Client: Here is my target, an archaeal DUF192 domain-containing protein: MAMIQNITKKKHLIKNVKYCNSFISKSLGAMFKRRVDKAYVFPLDFESKYAATIHMMFVFTPLVVLWLNSERVVIDKVLAKPWHVYAPSEPARWVIELPPKHVDHVEIGDYLEFL

And my starting nanobody: EVQLVESGGGLVQAGGSLRLFCAASGFTVRGKNIAWLRQAPGKRREWVALIGGDGSIYYADSVKDRFTISRDNAKNTVSLQMNSLKPEDTAIYFCARFVGRFFDLWGQGTQVTVSS

In silico complex, binder last:
């Protein structure tokens, strides 16, 4: 699926989505991008706080970072700054990066669909 | 097997210094991205210092000019020299390796306690 929907708010969130598999994409997500206009979805192998810790090194713009549990419910959200590291408050199965304009379009507790 | 093991933690008075070591086994630290992070009770884990595989070095603002990260390829270690320690530096300190955007190997952590 090439978009993310906020089911809880009954809205389309973003239609330009890249799925970043840990083995295939070797994806850097938004690293080294001059402009970020898509979402990046990072699946993790299991729910974890430690494995879900994401860094913003070489990311040149703020991004909305969401952590989701296995049920695809948002369990944490930050407006992440370049050159910082963020860990979720609860174990996460998914990490999603969004352009900063979406900071108010998703809240903790929202259920998202993106598979 | 691949692991990172931290050492050098302990109790120190404010204004003191401490040196932490991160020893790698099962891989060489040369060319790897290694970071130090810390977690104080009741707080989120936060980044402290990073040494990139290319030798680039970065510090969190809260420790800049007080902490120094270095890599010793001969001993297969990364170390963190911590000077002018403050009570707010009290935390469990972790070293970790990262690839891409995420950390794929964590040590178990070493406690640093700074008393006033």
């Amino acid at each position: 699926m090439a978009m993310i929907q906020n089911i809880t708010k009954k809205k389309h969130l973003i239609k330009n989505v890249k799925y970043c598999n840990s083995f295939i994409s070797k994806s850097l997500g938004a690293m080294f991008k001059r402009r970020v206009d898509k979402a990046y979805v990072f699946p993790l192998d299991f729910e974890s706080k430690y494995a879900a810790t994401i860094h913003m090194m070489f990311v040149f713009t703020p991004l909305v970072v969401l952590w989701l549990n296995s049920e695809r419910v948002v369990i944490d959200k930050v407006l992440a700054k370049p050159w910082h590291v963020y860990a979720p408050s609860e174990p996460a199965r998914w990490v999603i990066e969004l352009p900063p304009k979406h900071v108010d379009h998703v809240e903790i507790g929202d259920y998202l669909e993106f598979l | 097997e691949v692991q990172l093991v931290e050492s050098g933690g302990g109790l120190v008075q404010a204004g003191g210094s401490l040196r932490l070591f991160c020893a790698a086994s099962g891989f060489t630290v040369r060319g790897k991205n290694i970071a130090w992070l810390r977690q104080a009770p009741g707080k989120r884990r936060e980044w402290v210092a990073l040494i990139g595989g290319d030798g680039s070095i970065y510090y969190a603002d809260s420790v800049k000019d007080r902490f120094t990260i270095s890599r010793d390829n001969a001993k297969n270690t990364v170390s963190l020299q911590m000077n002018s320690l403050k009570p707010e530096d009290t935390a469990i300190y972790f070293c970790a390796r990262f690839v891409g955007r995420f950390f794929d190997l964590w040590g178990q952590g070493t406690q640093v306690t700074v008393s006033s």

How does it sit?

Consultant: Numbering each chain sequentially, the binder's CDR3 loop dominates. Its Arg101 forms a salt bridge with target Glu97, Phe102 nestles against target Phe42, Ala52, Ile54 and Val95, and Phe103 covers target Thr53, His55 and Val85. CDR2 meets target Met57 and Trp83, and the framework adds further contacts. All structures and effects on binding here are computed, not measured.

Client: Would the Gly100→Leu, Arg101→Thr, Phe103→Thr variant bind more weakly than the starting design, or more strongly?

Consultant: Far more weakly, by prediction. No reliable pose emerges, so I can only infer that losing Arg101's salt bridge or Phe103's ring, or crowding position 100, is costly.

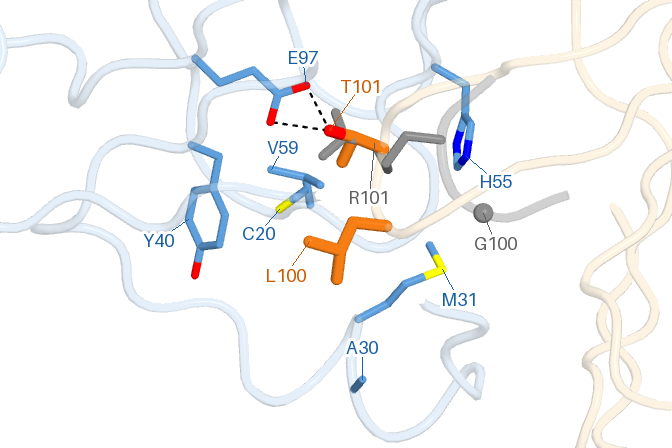
Arg101→Thr and Gly100→Leu near target His55 and Glu97, with old side chains gray, new ones orange and target residues blue. Dashes in these pictures mark polar contacts in a single prediction; the text follows the consensus of the predictions, so the two can differ.

Client: Would Arg101→Leu with Phe102→Ile leave it binding any differently?

Consultant: Yes, predicted binding is much weaker. The binder's placement is uncertain, but leucine cannot pair with target Glu97, and isoleucine may fill Phe102's hydrophobic site poorly.

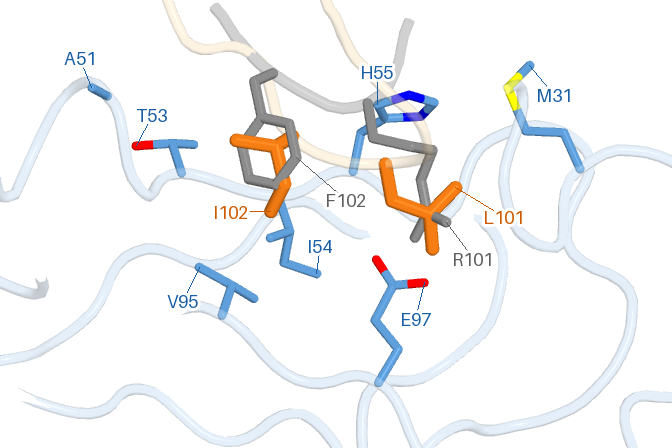
Arg101→Leu and Phe102→Ile near target Ile54, Val95 and Glu97.

Client: Is binding diminished with Phe98→Leu and Phe103→Thr?

Consultant: Yes, it is predicted to fall, so the starting design remains the current lead. Leu98 still touches target His55. Thr103 gains a backbone hydrogen bond to target Thr53 but gives up packing there and on Val85, which suggests the missing ring matters.

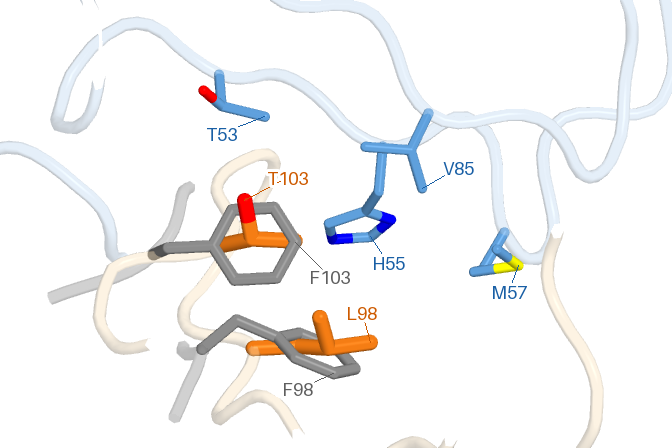
Phe103→Thr and Phe98→Leu near target Thr53, His55 and Val85.

Client: Does binding get worse or better with Leu50→Phe and Arg101→Gln?

Consultant: Better, the predictions say, and this becomes the current lead. Binder position 50 shifts from target Met57 to Phe58. Gln101 replaces the salt bridge to target Glu97 with a hydrogen bond, and bonds to the target backbone at Ala30 and His55. Neither substitution can take sole credit.

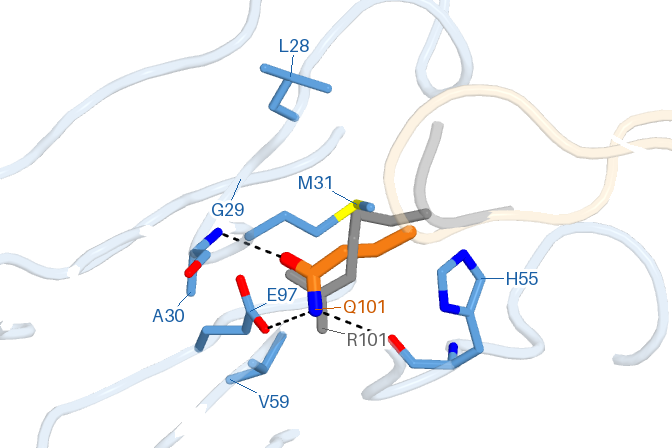
Arg101→Gln near target Ala30, His55 and Glu97.

Client: Do Phe50→Leu, Ile57→Thr and Gln101→Arg make the association less stable?

Consultant: No, modelled stability is about the same, and the current lead stays. Leu50 keeps contact with target Phe58, Arg101 regains its salt bridge, and binder position 57 makes no lasting contact either way. The contacts don't explain why undoing the earlier pair costs so little.

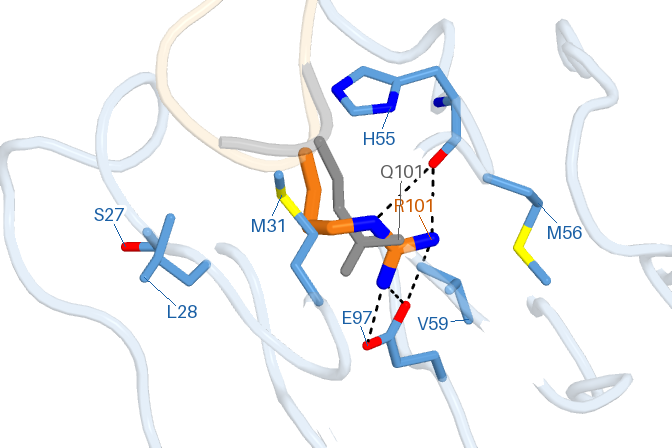
Gln101→Arg near target Ser27, His55 and Glu97.

Client: Would the Phe102→Trp, Leu105→Phe variant bind more weakly or more strongly than the current lead?

Consultant: Much more weakly, as modelled. Trp102 keeps phenylalanine's partners and adds target Ile24, while binder position 105 stays off the interface. The contacts show no obvious fault, though the larger ring may strain the fit.

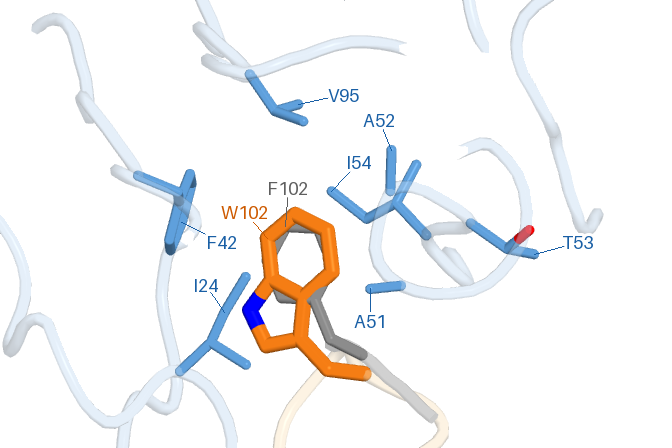
Phe102→Trp near target Ile24, Phe42 and Val95.

Client: Would Phe50→Trp with Phe102→Tyr change binding?

Consultant: Yes, it is expected to weaken greatly. Trp50 adds target His55 and Met57, but Tyr102 trades its whole hydrophobic site for target Leu44. That site may resist burying a hydroxyl, although Trp50 could share the blame.

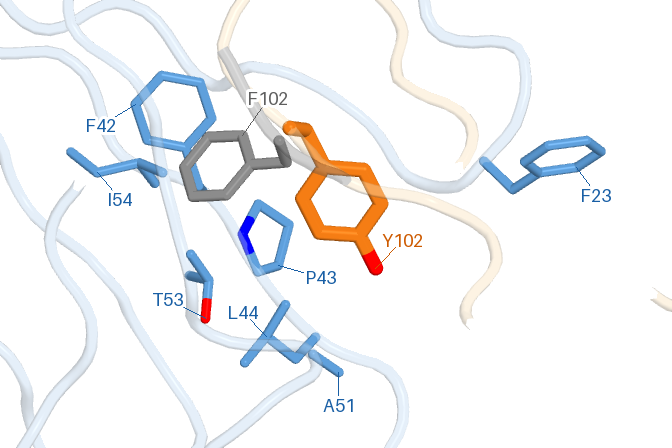
Phe102→Tyr near target Phe42, Leu44 and Ile54.

Client: Is binding diminished with Gly52→Phe, Tyr58→Met and Phe98→Leu?

Consultant: No, predicted binding is enhanced, and all three join the current lead. Binder Phe52 reaches target Met57 and Phe58, where glycine had no steady contact. Binder Met58 keeps target Met57 and Trp83 and adds Phe58. Leu98 stays against target His55, and binder Phe50 gains target Val85. Fuller coverage of this hydrophobic patch plausibly explains the gain.

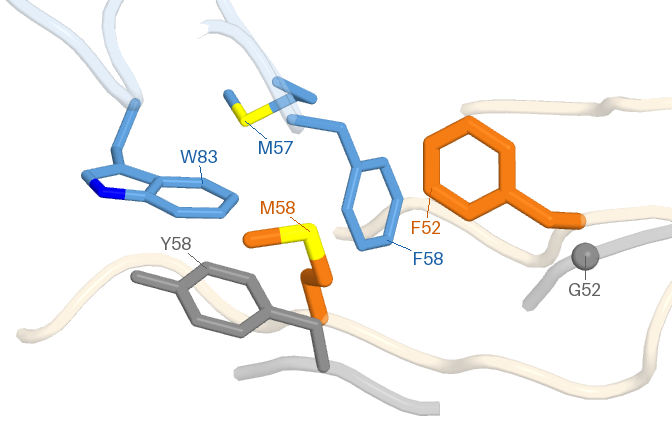
Tyr58→Met and Gly52→Phe near target Met57, Phe58 and Trp83.

Client: Does binding get worse or better with Phe52→Leu and Met58→Asp?

Consultant: Worse, by prediction. Leu52 only grazes target Phe58, and Asp58 loses target Met57, Phe58 and Trp83. A smaller side chain and a charged one probably suit this oily surface poorly.

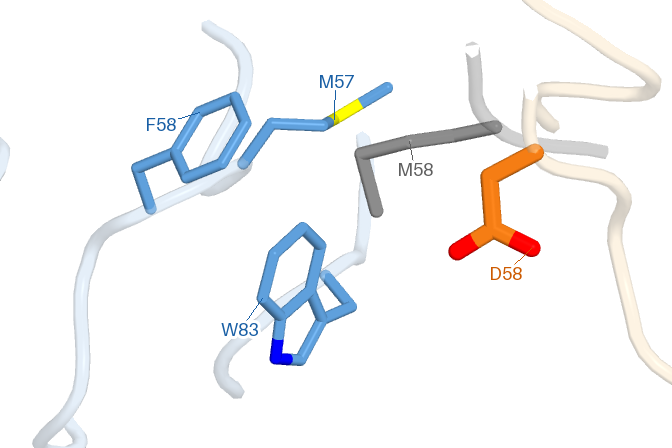
Met58→Asp near target Met57, Phe58 and Trp83.

Client: Do Phe50→Leu and Gln101→Pro make the association less stable?

Consultant: Yes, computed stability drops sharply. Leu50 keeps target Met57 but loses His55 and Val85. Pro101 retains a backbone bond to target His55, yet has no polar side chain for Ala30 or Glu97. Both losses may contribute.

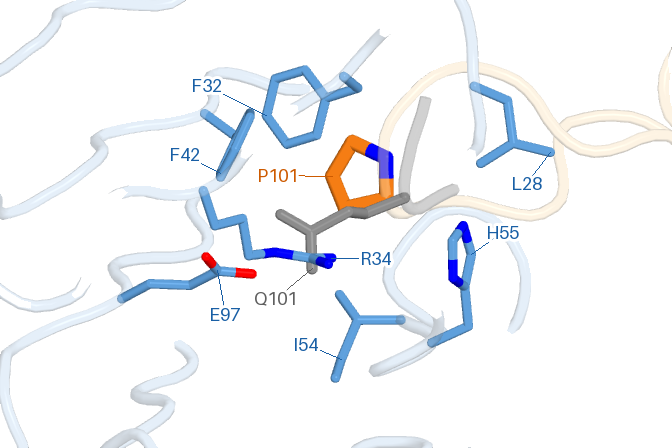
Gln101→Pro near target Phe42, His55 and Glu97.

Client: Would the Phe50→Trp, Phe103→Arg variant bind more weakly or more strongly?

Consultant: Far more weakly is the prediction, with no trustworthy arrangement to inspect. Both phenylalanines lie against target His55 and Val85 in the current lead, so extra bulk or charge might disrupt that shared surface.

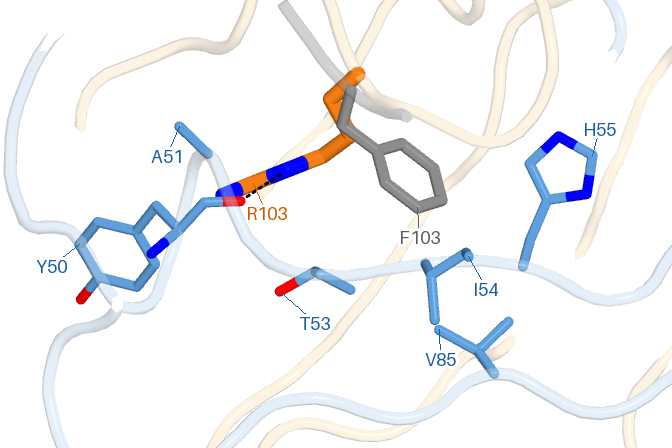
Phe103→Arg near target Thr53, His55 and Val85.

Client: Would Phe52→Val, Phe102→Leu and Phe103→Arg make any difference?

Consultant: Yes, expected binding is far weaker, and the binder cannot be placed with confidence. Rings disappear from both CDR2 and CDR3, presumably costing packing, but their effects cannot be separated.

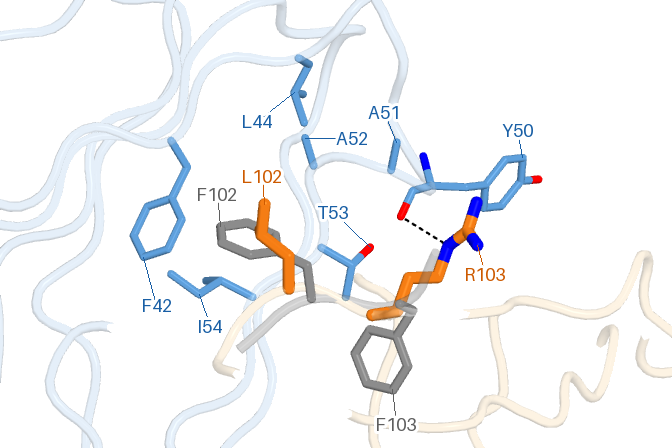
Phe102→Leu and Phe103→Arg near target Phe42, Thr53 and Ile54.

Client: Is binding diminished with Leu98→Phe and Gln101→Arg?

Consultant: No, it is predicted to be about equal, so the current lead stands. Phe98 only brushes target His55. Arg101 bonds to that residue's backbone and engages target Glu97, as glutamine does, suggesting either side chain can serve.

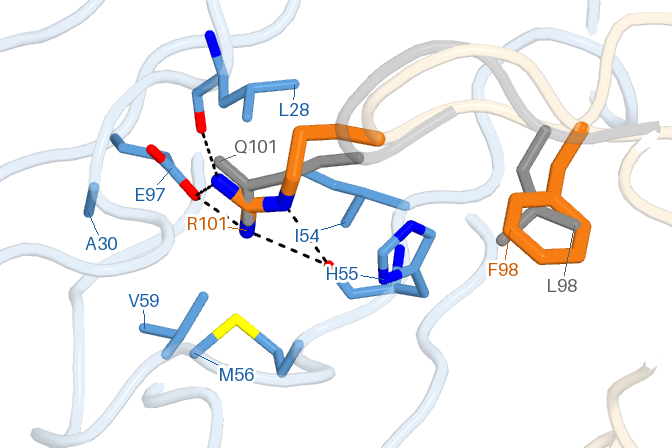
Gln101→Arg and Leu98→Phe near target Leu28, His55 and Glu97.

Client: Does binding get worse or better with Phe50→Ile and Gly100→Tyr?

Consultant: Much worse, as computed. Ile50 loses target His55 and Val85. Tyr100 lies along target Ser25 through Leu28 but loses glycine's backbone bond to Lys26. The loop may need glycine's flexibility, though the lost packing could matter too.

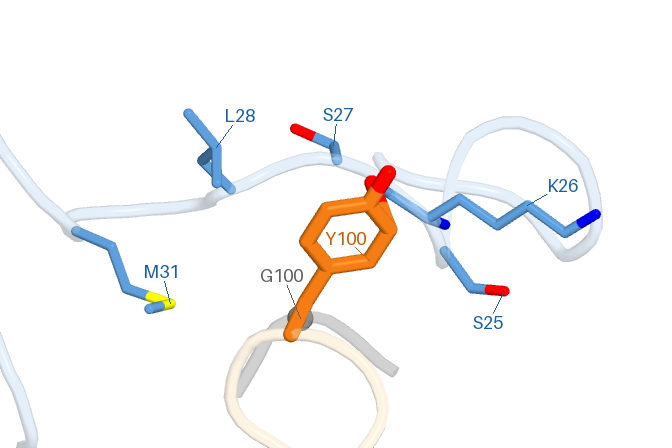
Gly100→Tyr near target Ser25, Lys26, Ser27 and Leu28.

Client: Do Phe50→Leu, Gln101→Arg and Phe102→Ala make the association less stable?

Consultant: Yes, far less stable by prediction, with no dependable pose. Leu50 and Arg101 are tolerated together earlier, so suspicion falls on Ala102, probably too small to fill the site by target Phe42 and Val95.

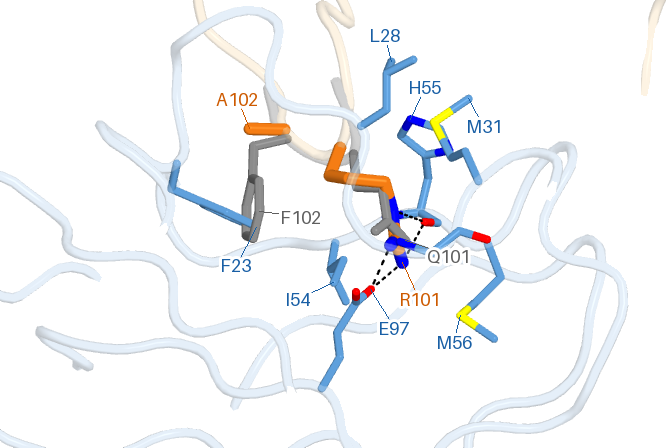
Gln101→Arg and Phe102→Ala near target Met31, Ile54 and Glu97.

Client: Would the Phe50→Leu, Val99→Met, Gln101→Tyr variant bind more weakly or more strongly?

Consultant: Much more weakly, the predictions indicate. Leu50 hardly reaches target Met57, and Met99 swaps a glancing contact with target Lys26 for packing on Phe23. Tyr101 rests against target Met31 and Phe42 but loses the hydrogen bonds to Ala30 and Glu97, which packing apparently cannot replace.

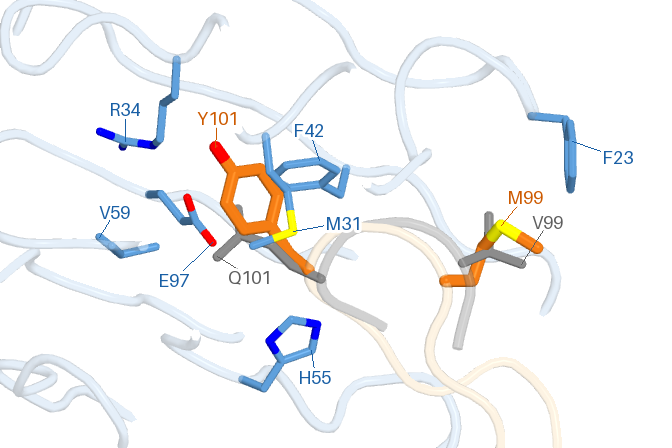
Gln101→Tyr and Val99→Met near target Phe23, Met31 and Glu97.

Client: Which design comes out best?

Consultant: The one carrying Leu50→Phe, Gly52→Phe, Tyr58→Met, Phe98→Leu and Arg101→Gln. It is predicted to bind far better than the start, with a confidently modelled interface: EVQLVESGGGLVQAGGSLRLFCAASGFTVRGKNIAWLRQAPGKRREWVAFIFGDGSIMYADSVKDRFTISRDNAKNTVSLQMNSLKPEDTAIYFCARLVGQFFDLWGQGTQVTVSS

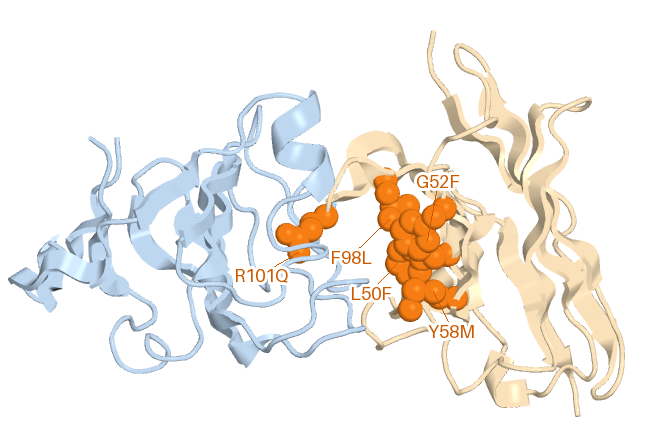
The final complex, with the target pale blue, the binder pale orange and side chains that differ from the start as orange spheres.

Client: What does this target want from a binder?

Consultant: In CDR3, the predictions favor glycine at 100, glutamine or arginine at 101 to bond with target Glu97 and the His55 backbone, and phenylalanines at 102 and 103 for the surfaces around target Phe42 and Val85. Position 98 accepts leucine or phenylalanine.

In CDR2, they favor hydrophobic coverage from Phe50, Phe52 and Met58 over target Met57, Phe58, Trp83 and Val85. Framework Trp47 supports that patch, while binder Arg45 and Trp106 meet target Tyr50.

They disfavor bulk at 100, side chains at 101 that cannot bond to Glu97, replacing either ring at 102 or 103, tryptophan at 50 and aspartate at 58. Since the substitutions come in groups, each of these preferences remains an inference.